The nanobody covered a largely helical surface of a Bro-N domain-containing protein from Helicobacter, a stretch of aromatic and aliphatic side chains bordered by charged ones. No experiments were involved: all structures and binding effects were predicted by computation.

Target sequence: MQLQVFNHKDLGQVRVIGDNENPLFCLRDICEVLEIGNVSDVKNAINREFEGGVDLIYPIQDSLGRTQQATFITEPQLYFVLMRSDKPKAKPFRQWVVNEVLPSC

Starting binder sequence: QVQLVESGGGLVQAGGSLRLSCVVSGSYSGILILGWYRQAPGKQRELVAAIILDRHTMYVDSVKGRFTISKDNAKKTVYLQMNSLKPEDTADYFCNLMGLSGDADDVWGQGTQVTVSS

In silico complex, binder last:
């Protein structure tokens, strides 16, 4: 799987692997865009609602070039996170993903 | 241009059942989420159940095992089957559509009242 990096001037960065039909989104990037501090609470919410839970872990590099393990979530899991969020960036982020990110995969 | 019309609400005794319907009309390019929300007097509107990408159904904990969301694509209708109703289920129930179009806001229906008497 190839890593693709998408940048939005106002929302920030999201890393995606897979393709348009089966995209996987870096959960930490999503939480950073939405200003969600507790990634574990988001993982737990997904695990309660989705059979199989969140178990897609891939190595990526952080801003210092160090390799770290990162959790990726599916498109339905992303929309589950976004529909439950009261953060102001949730709607523009969804719009950006649907209209720009996914068509470019 | 999308409209949602709910129906099926009413007064029911505790332990009873109701089926809510939401008819989707108008033109749209696609649906990310179809959902049911409810709002009790003096409370915030809360999610009840949803269908995400026509693939994943979800329910809040308080209704799991009692409520079932389903869709009839031929009739462009989404349903909420509510069984084993409790007084705390009393609320206005709203259908909601979140589409794929970046230009459209989420679409809401006008609501249908459900009252569960003890």
């Amino acid at each position: 799987m190839q890593l693709q990096v998408f940048n939005h001037k106002d929302l920030g960065q999201v890393r995606v692997i897979g393709d348009n039909e089966n995209p996987l989104f870096c959960l930490r990037d999503i939480c950073e865009v939405l200003e969600i501090g507790n990634v574990s609470d988001v993982k737990n919410a997904i695990n309660r609602e989705f059979e199989g839970g969140v178990d897609l872990i891939y190595p990526i590099q952080d801003s210092l070039g160090r390799t770290q393990q990162a959790t990726f979530i599916t498109e339905p899991q992303l929309y589950f996170v976004l529909m439950r969020s009261d953060k102001p960036k949730a709607k523009p982020f969804r719009q950006w993903v649907v209209n720009e990110v996914l068509p470019s995969c | 241009q999308v409209q949602l019309v709910e129906s099926g609400g009413g007064l029911v005794q505790a332990g009873g059942s109701l089926r809510l319907s939401c008819v989707v009309s108008g033109s749209y390019s696609g649906i990310l989420i179809l959902g049911w929300y409810r709002q009790a007097p003096g409370k915030q509107r809360e999610l009840v159940a949803a269908i995400i990408l026509d693939r994943h159904t979800m329910y809040v904990d308080s209704v799991k095992g009692r409520f079932t969301i389903s869709k009839d694509n031929a009739k462009k209708t989404v349903y909420l089957q509510m069984n084993s109703l409790k007084p705390e289920d009393t609320a206005d129930y709203f259908c909601n559509l979140m589409g794929l179009s970046g230009d459209a806001d989420d679409v809401w229906g006008q609501g249908t009242q459900v009252t569960v008497s003890s």

Numbering ran sequentially along each chain, without an antibody scheme. All mutations were in the binder, and each mutant was compared with the parent sequence, meaning the best design up to that point.

The first mutant combined p.Leu53Ser, p.Met58Leu and p.Asp105Pro. In CDR2, Leu53 had packed against target Glu75, Pro76 and Tyr79, and Met58 against Phe80 and Met83; in CDR3, Asp105 had formed a salt bridge with Lys91. Predicted binding deteriorated versus the parent sequence. No reliable pose emerged, so lost packing and lost charge were only possible explanations.

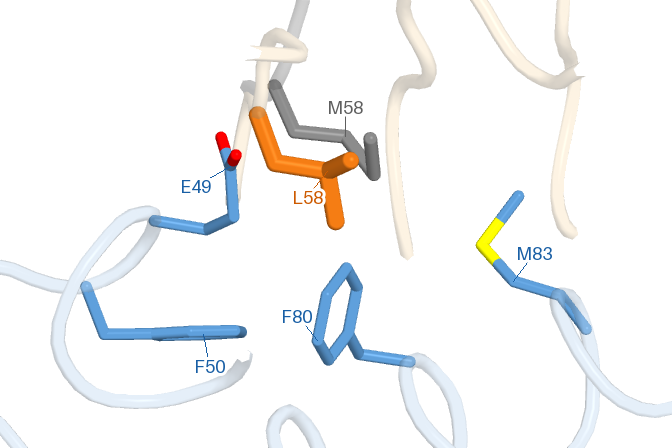
p.Met58Leu beside target Glu49, Phe50, Phe80 and Met83, with the old side chain gray, the new one orange and target residues blue. Each close-up shows one of several predicted models, with close polar atoms joined by dashes; the text follows the consensus of the predictions, so the two can differ.

Next came p.Ile33Lys with p.Ile52Val. Ile33 in CDR1 had rested on target Met83, and Ile52 in CDR2 on Pro76, Tyr79, Phe80 and Met83. For this variant, binding was expected to be far weaker. The complex could not be modelled confidently, but placing a charge against this hydrophobic patch was plausibly costly.

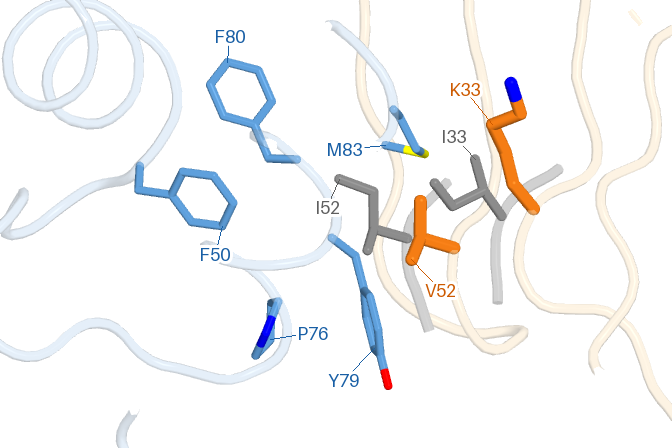
p.Ile52Val and p.Ile33Lys with target Pro76, Tyr79, Phe80 and Met83.

On its own, p.Ile52Trp enlarged the side chain facing that same patch. Here the mutation sharply lowered predicted binding. The pose was uncertain; the indole may have been too bulky for the space isoleucine filled.

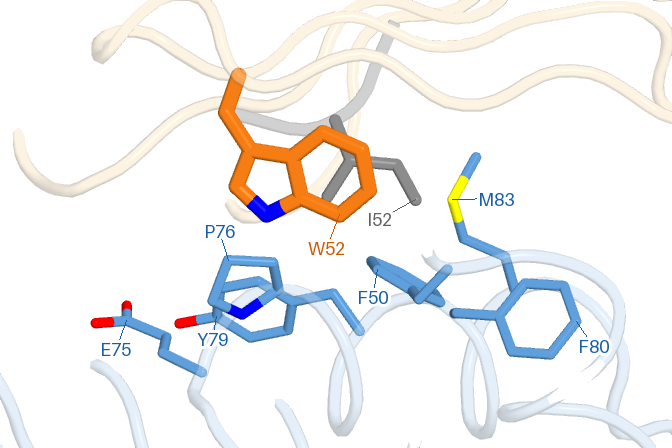
p.Ile52Trp amid target Phe50, Pro76, Tyr79, Phe80 and Met83.

p.His56Tyr was paired with p.Gly102Tyr. His56 had hydrogen-bonded to the backbone of target Glu49 and packed on Phe50, while the Gly102 backbone had bonded to Gln95. The computed call was worse. Either hydrogen bond might have been disturbed, but there was no dependable pose to inspect.

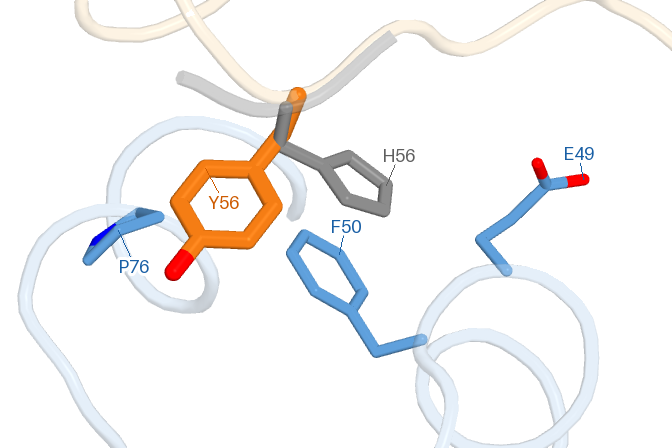
p.His56Tyr near target Glu49, Phe50 and Pro76.

p.Ile52Val was then tested alone, trimming one carbon from the residue on target Pro76, Tyr79, Phe80 and Met83. The binder was predicted to bind less well, again without a trustworthy pose. Valine probably underfilled the site. The steeper loss in the earlier double mutant implied that Lys33 had carried its own cost.

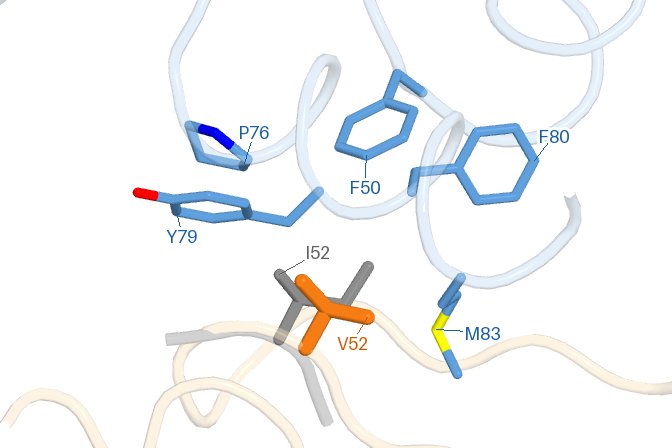
p.Ile52Val facing target Pro76, Tyr79, Phe80 and Met83.

Another mutant joined p.Met58Val, at the contact with target Phe80 and Met83, to p.Gly102Tyr, at the backbone bond to Gln95. Predicted affinity stayed about where it was, and the parent sequence was kept. Val58 packed on Glu49, Phe50 and Phe80, while Tyr102 only brushed Asn99. Binder Ala50 reached Met83 and Asp61 paired with Arg48, perhaps offsetting the losses. Tolerance of Tyr102 here cast suspicion on Tyr56 in the earlier pair.

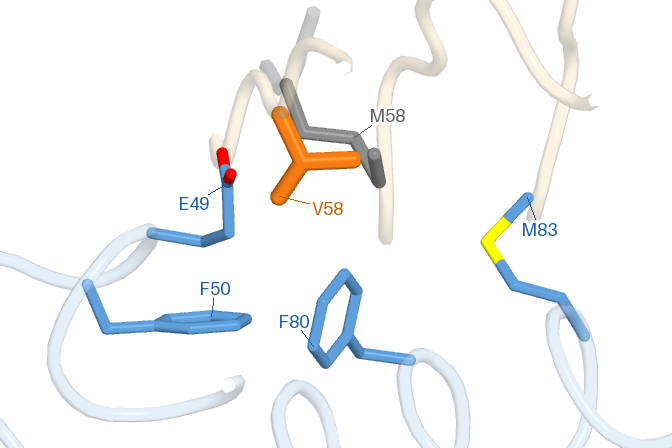
p.Met58Val with target Glu49, Phe50, Phe80 and Met83.

p.Gly30Arg, p.Met98Trp and p.Gly99Ala were introduced together. Gly30 had made no lasting contact; in CDR3, Met98 had packed on target Arg94 and Gly99 had grazed it. Predicted binding improved greatly, and this mutant became the parent sequence.

Trp98 spread across Leu82, Met83 and Arg94, whereas Arg30 and Ala99 had no persistent target partners. The broad indole, suited to covering nonpolar surface, was the likeliest contributor, although it was not isolated. Binder Asp105 switched from Lys91 to Arg94, displacing Asp106. His56 gained contacts with Glu49, and binder Asp61 no longer sat close to that like charge.

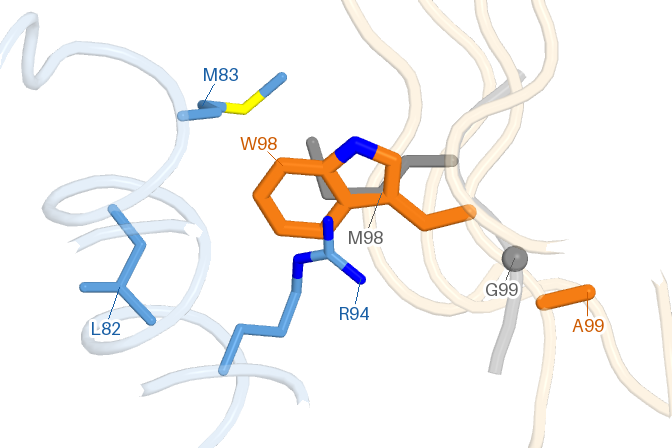
p.Met98Trp and p.Gly99Ala beside target Leu82, Met83 and Arg94.

The following mutant carried p.Leu53Thr, p.Trp98Leu and p.Ser101Phe. Leu53 had covered target Glu75, Pro76 and Tyr79, Trp98 had covered Leu82, Met83 and Arg94, and Ser101 had skimmed Asn99. Binding was expected to be much weaker than the parent sequence's. Thr53 kept only Tyr79 and Leu98 only Arg94, while Phe101 still just skimmed Asn99. Shrinking both hydrophobic side chains probably left too little surface buried.

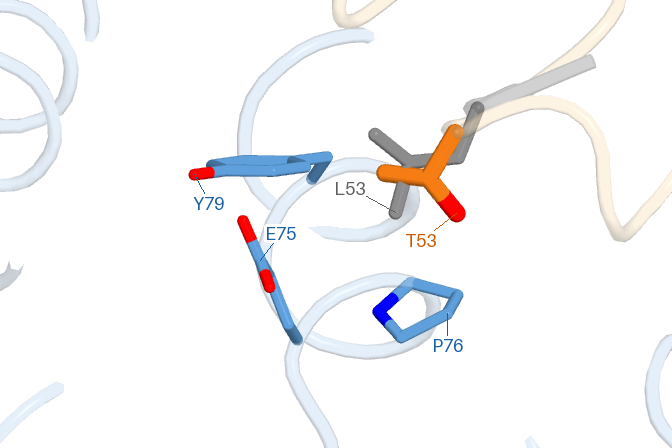
p.Leu53Thr against target Glu75, Pro76 and Tyr79.

p.Leu100Val shortened the CDR3 residue lying on target Val98. Here the mutation raised predicted binding, and it was carried forward. Val100 packed on the same partner, so the contacts did not explain the gain; its beta-branching may have steadied the loop.

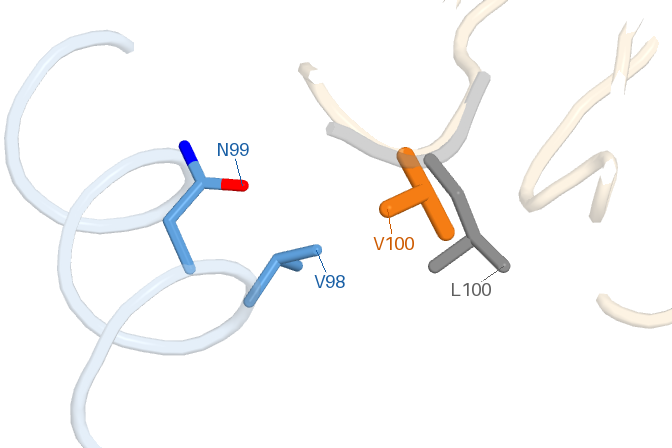
p.Leu100Val near target Val98 and Asn99.

p.Ile33Val came with p.Arg55Thr. In the parent sequence, Ile33 had packed on target Met83 and Arg55 on Pro76. The computed call was better, and both mutations were retained. Val33 touched Tyr79 as well as Met83, Trp98 also reached Tyr79, and Thr55 made only slight contact with Pro76. A closer fit around Tyr79 seemed plausible, but neither mutation was tested alone.

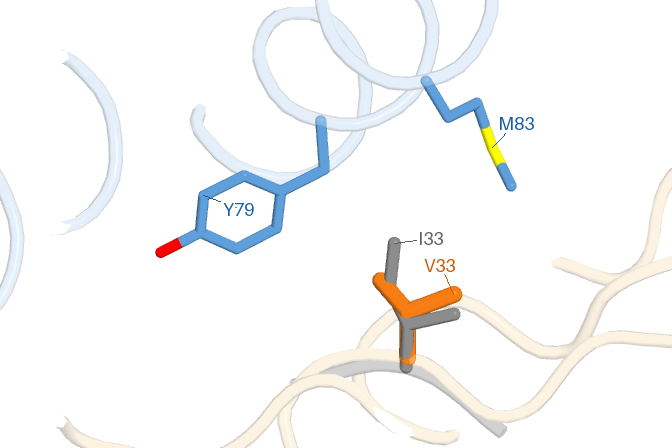
p.Ile33Val with target Tyr79 and Met83.

p.Tyr59Ile, p.Trp98Pro and p.Asp106Ser followed. Tyr59 had grazed target Glu49, Trp98 had spanned Tyr79, Leu82, Met83 and Arg94, and Asp106 had by then formed a salt bridge with Lys91. This binder was predicted to bind far worse. Ile59 still grazed Glu49, but Pro98 scarcely reached Arg94 and Ser106 had no stable partner. The Val100 packing and Asp105 salt bridge also vanished, suggesting that CDR3 had loosened as a whole.

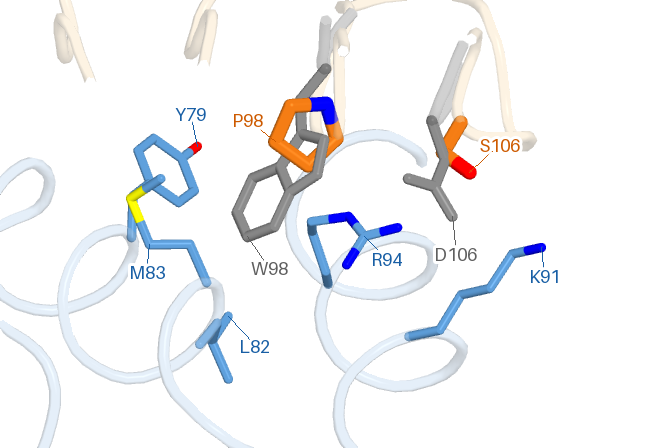
p.Trp98Pro and p.Asp106Ser with target Tyr79, Leu82, Met83, Lys91 and Arg94.

p.Leu32Tyr, p.Ile52Tyr and p.Asp105Phe each introduced an aromatic ring. Leu32 had packed on target Tyr79 and Val98, Ile52 had occupied its hydrophobic patch, and Asp105 had bonded to Arg94 and Gln95. Modelled affinity fell steeply. Tyr32 kept the same partners, but Tyr52 traded Tyr79 and Phe80 for Phe50, and Phe105 merely brushed Gln95. Binder Asp106 picked up Arg94, yet His56 lost Glu49 and Val100 lost Val98. The added bulk probably shifted the interface.

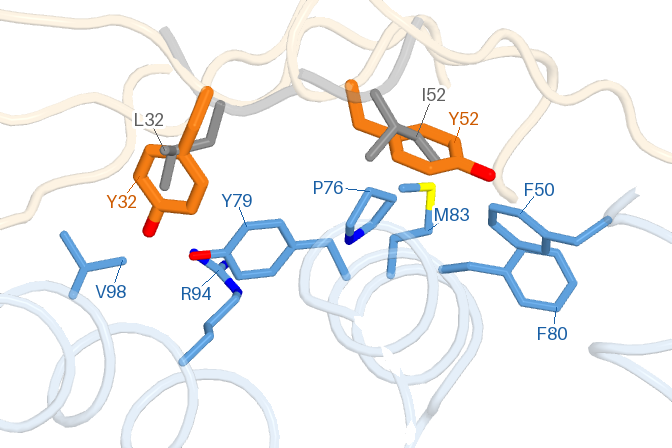
p.Ile52Tyr and p.Leu32Tyr among target Phe50, Pro76, Tyr79, Phe80, Met83 and Val98.

p.Ser101Asn was combined with p.Asp106Leu. Ser101 had lacked a regular contact, whereas Asp106 had packed and paired with target Lys91. Predicted binding deteriorated versus the parent sequence. Asn101 lightly touched Asn99, and Leu106 lightly touched Lys91 and Gln95. Losing the charge pair was the likely cost, despite a salt bridge gained between binder Lys64 and target Glu49.

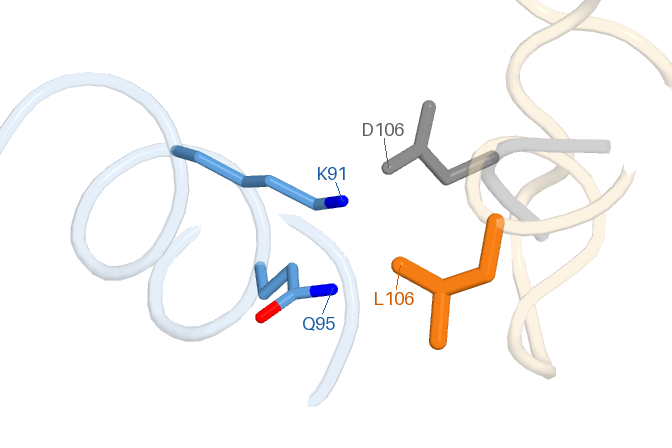
p.Asp106Leu near target Lys91 and Gln95, with the old binder laid onto the new pose.

p.Thr55Ser and p.Ser101Asp altered a residue that had grazed target Pro76 and one with no regular partner. Binding was expected to be on par with that of the parent sequence, which was kept. Ser55 still grazed Pro76 and Asp101 remained unengaged, consistent with peripheral positions accepting small polar residues.

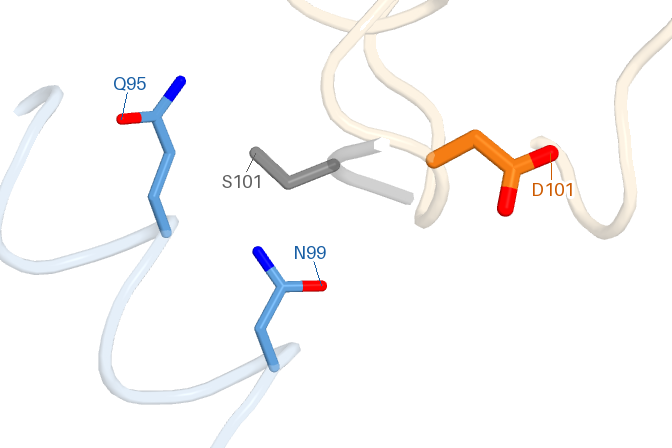
p.Ser101Asp near target Gln95 and Asn99.

p.Leu53Phe, p.Tyr59Leu and p.Val100Leu came as a set. Leu53 had lain on target Glu75, Pro76 and Tyr79, Tyr59 had skimmed Glu49, and Val100 had packed on Val98. Here the mutations markedly lowered predicted binding. Phe53 and Leu59 kept their partners and binder Lys64 paired with Glu49, but Leu100 hardly reached Val98. Undoing the earlier valine gain probably contributed, though the contacts did not account for so large a drop.

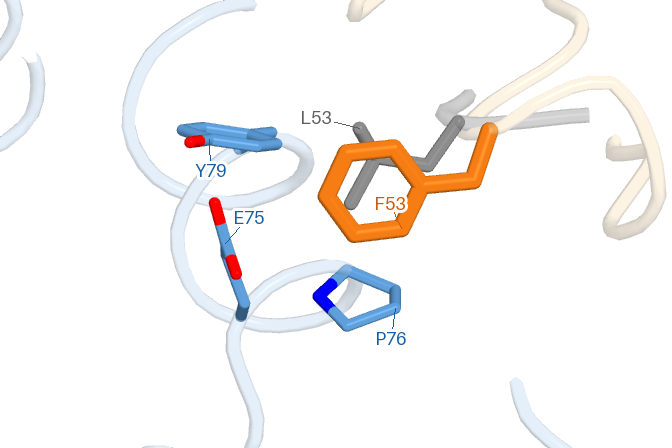
p.Leu53Phe against target Glu75, Pro76 and Tyr79.

p.Ile52Val was revisited alongside p.Ser101Ala. Ile52 had still touched target Pro76, Tyr79, Phe80 and Met83, and Ser101 nothing consistently. The computed call was worse. Val52 lost Phe80 and Met83, although binder Met58 picked up the latter, and Ala101 stayed unengaged. This agreed with the earlier inference that valine was too short here.

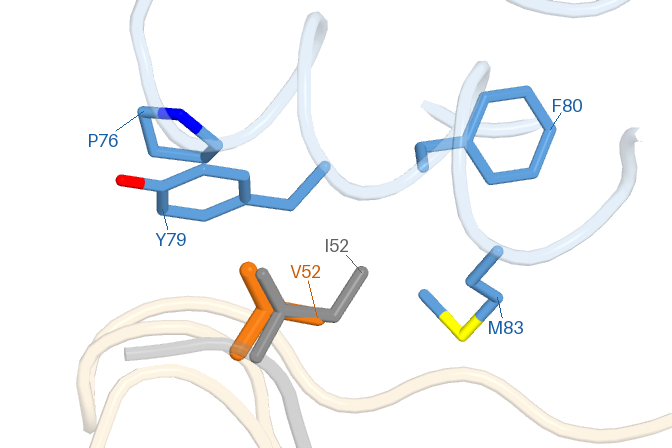
p.Ile52Val with target Pro76, Tyr79, Phe80 and Met83.

The best design overall carried p.Gly30Arg, p.Ile33Val, p.Arg55Thr, p.Met98Trp, p.Gly99Ala and p.Leu100Val. It had a confidently modelled interface and was predicted to bind far better than the starting binder.

Final binder sequence: QVQLVESGGGLVQAGGSLRLSCVVSGSYSRILVLGWYRQAPGKQRELVAAIILDTHTMYVDSVKGRFTISKDNAKKTVYLQMNSLKPEDTADYFCNLWAVSGDADDVWGQGTQVTVSS

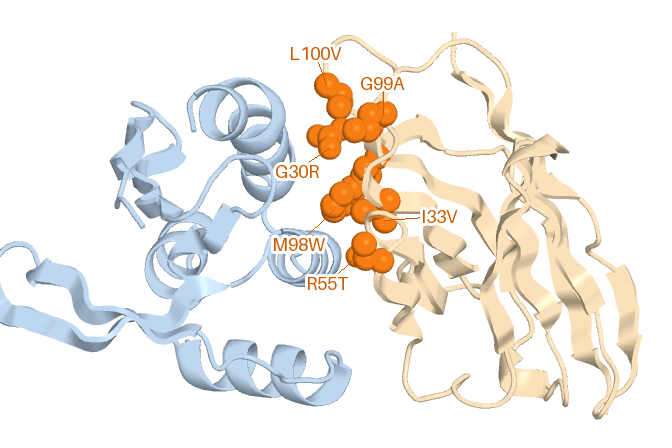
The final complex, with the target pale blue, the binder pale orange and side chains differing from the start as orange spheres.

For this target, the predictions favored closely fitted hydrophobic cover over Pro76, Tyr79, Phe80, Leu82 and Met83. On the binder, that meant isoleucine at 52, leucine at 53, a small aliphatic residue at 33 and a broad tryptophan at 98, with Leu32 and a compact Val100 against target Val98. At the rim, they favored acidic residues at 105 and 106 facing target Arg94 and Lys91, and His56 hydrogen-bonding to Glu49. Positions 55 and 101 appeared more forgiving.

The predictions argued most directly against valine or tryptophan at 52 and leucine at 100. On evidence from combined mutations, they also disfavored a charge at 33, a smaller residue at 98, polar or aromatic replacements at 53, and removal of either CDR3 aspartate.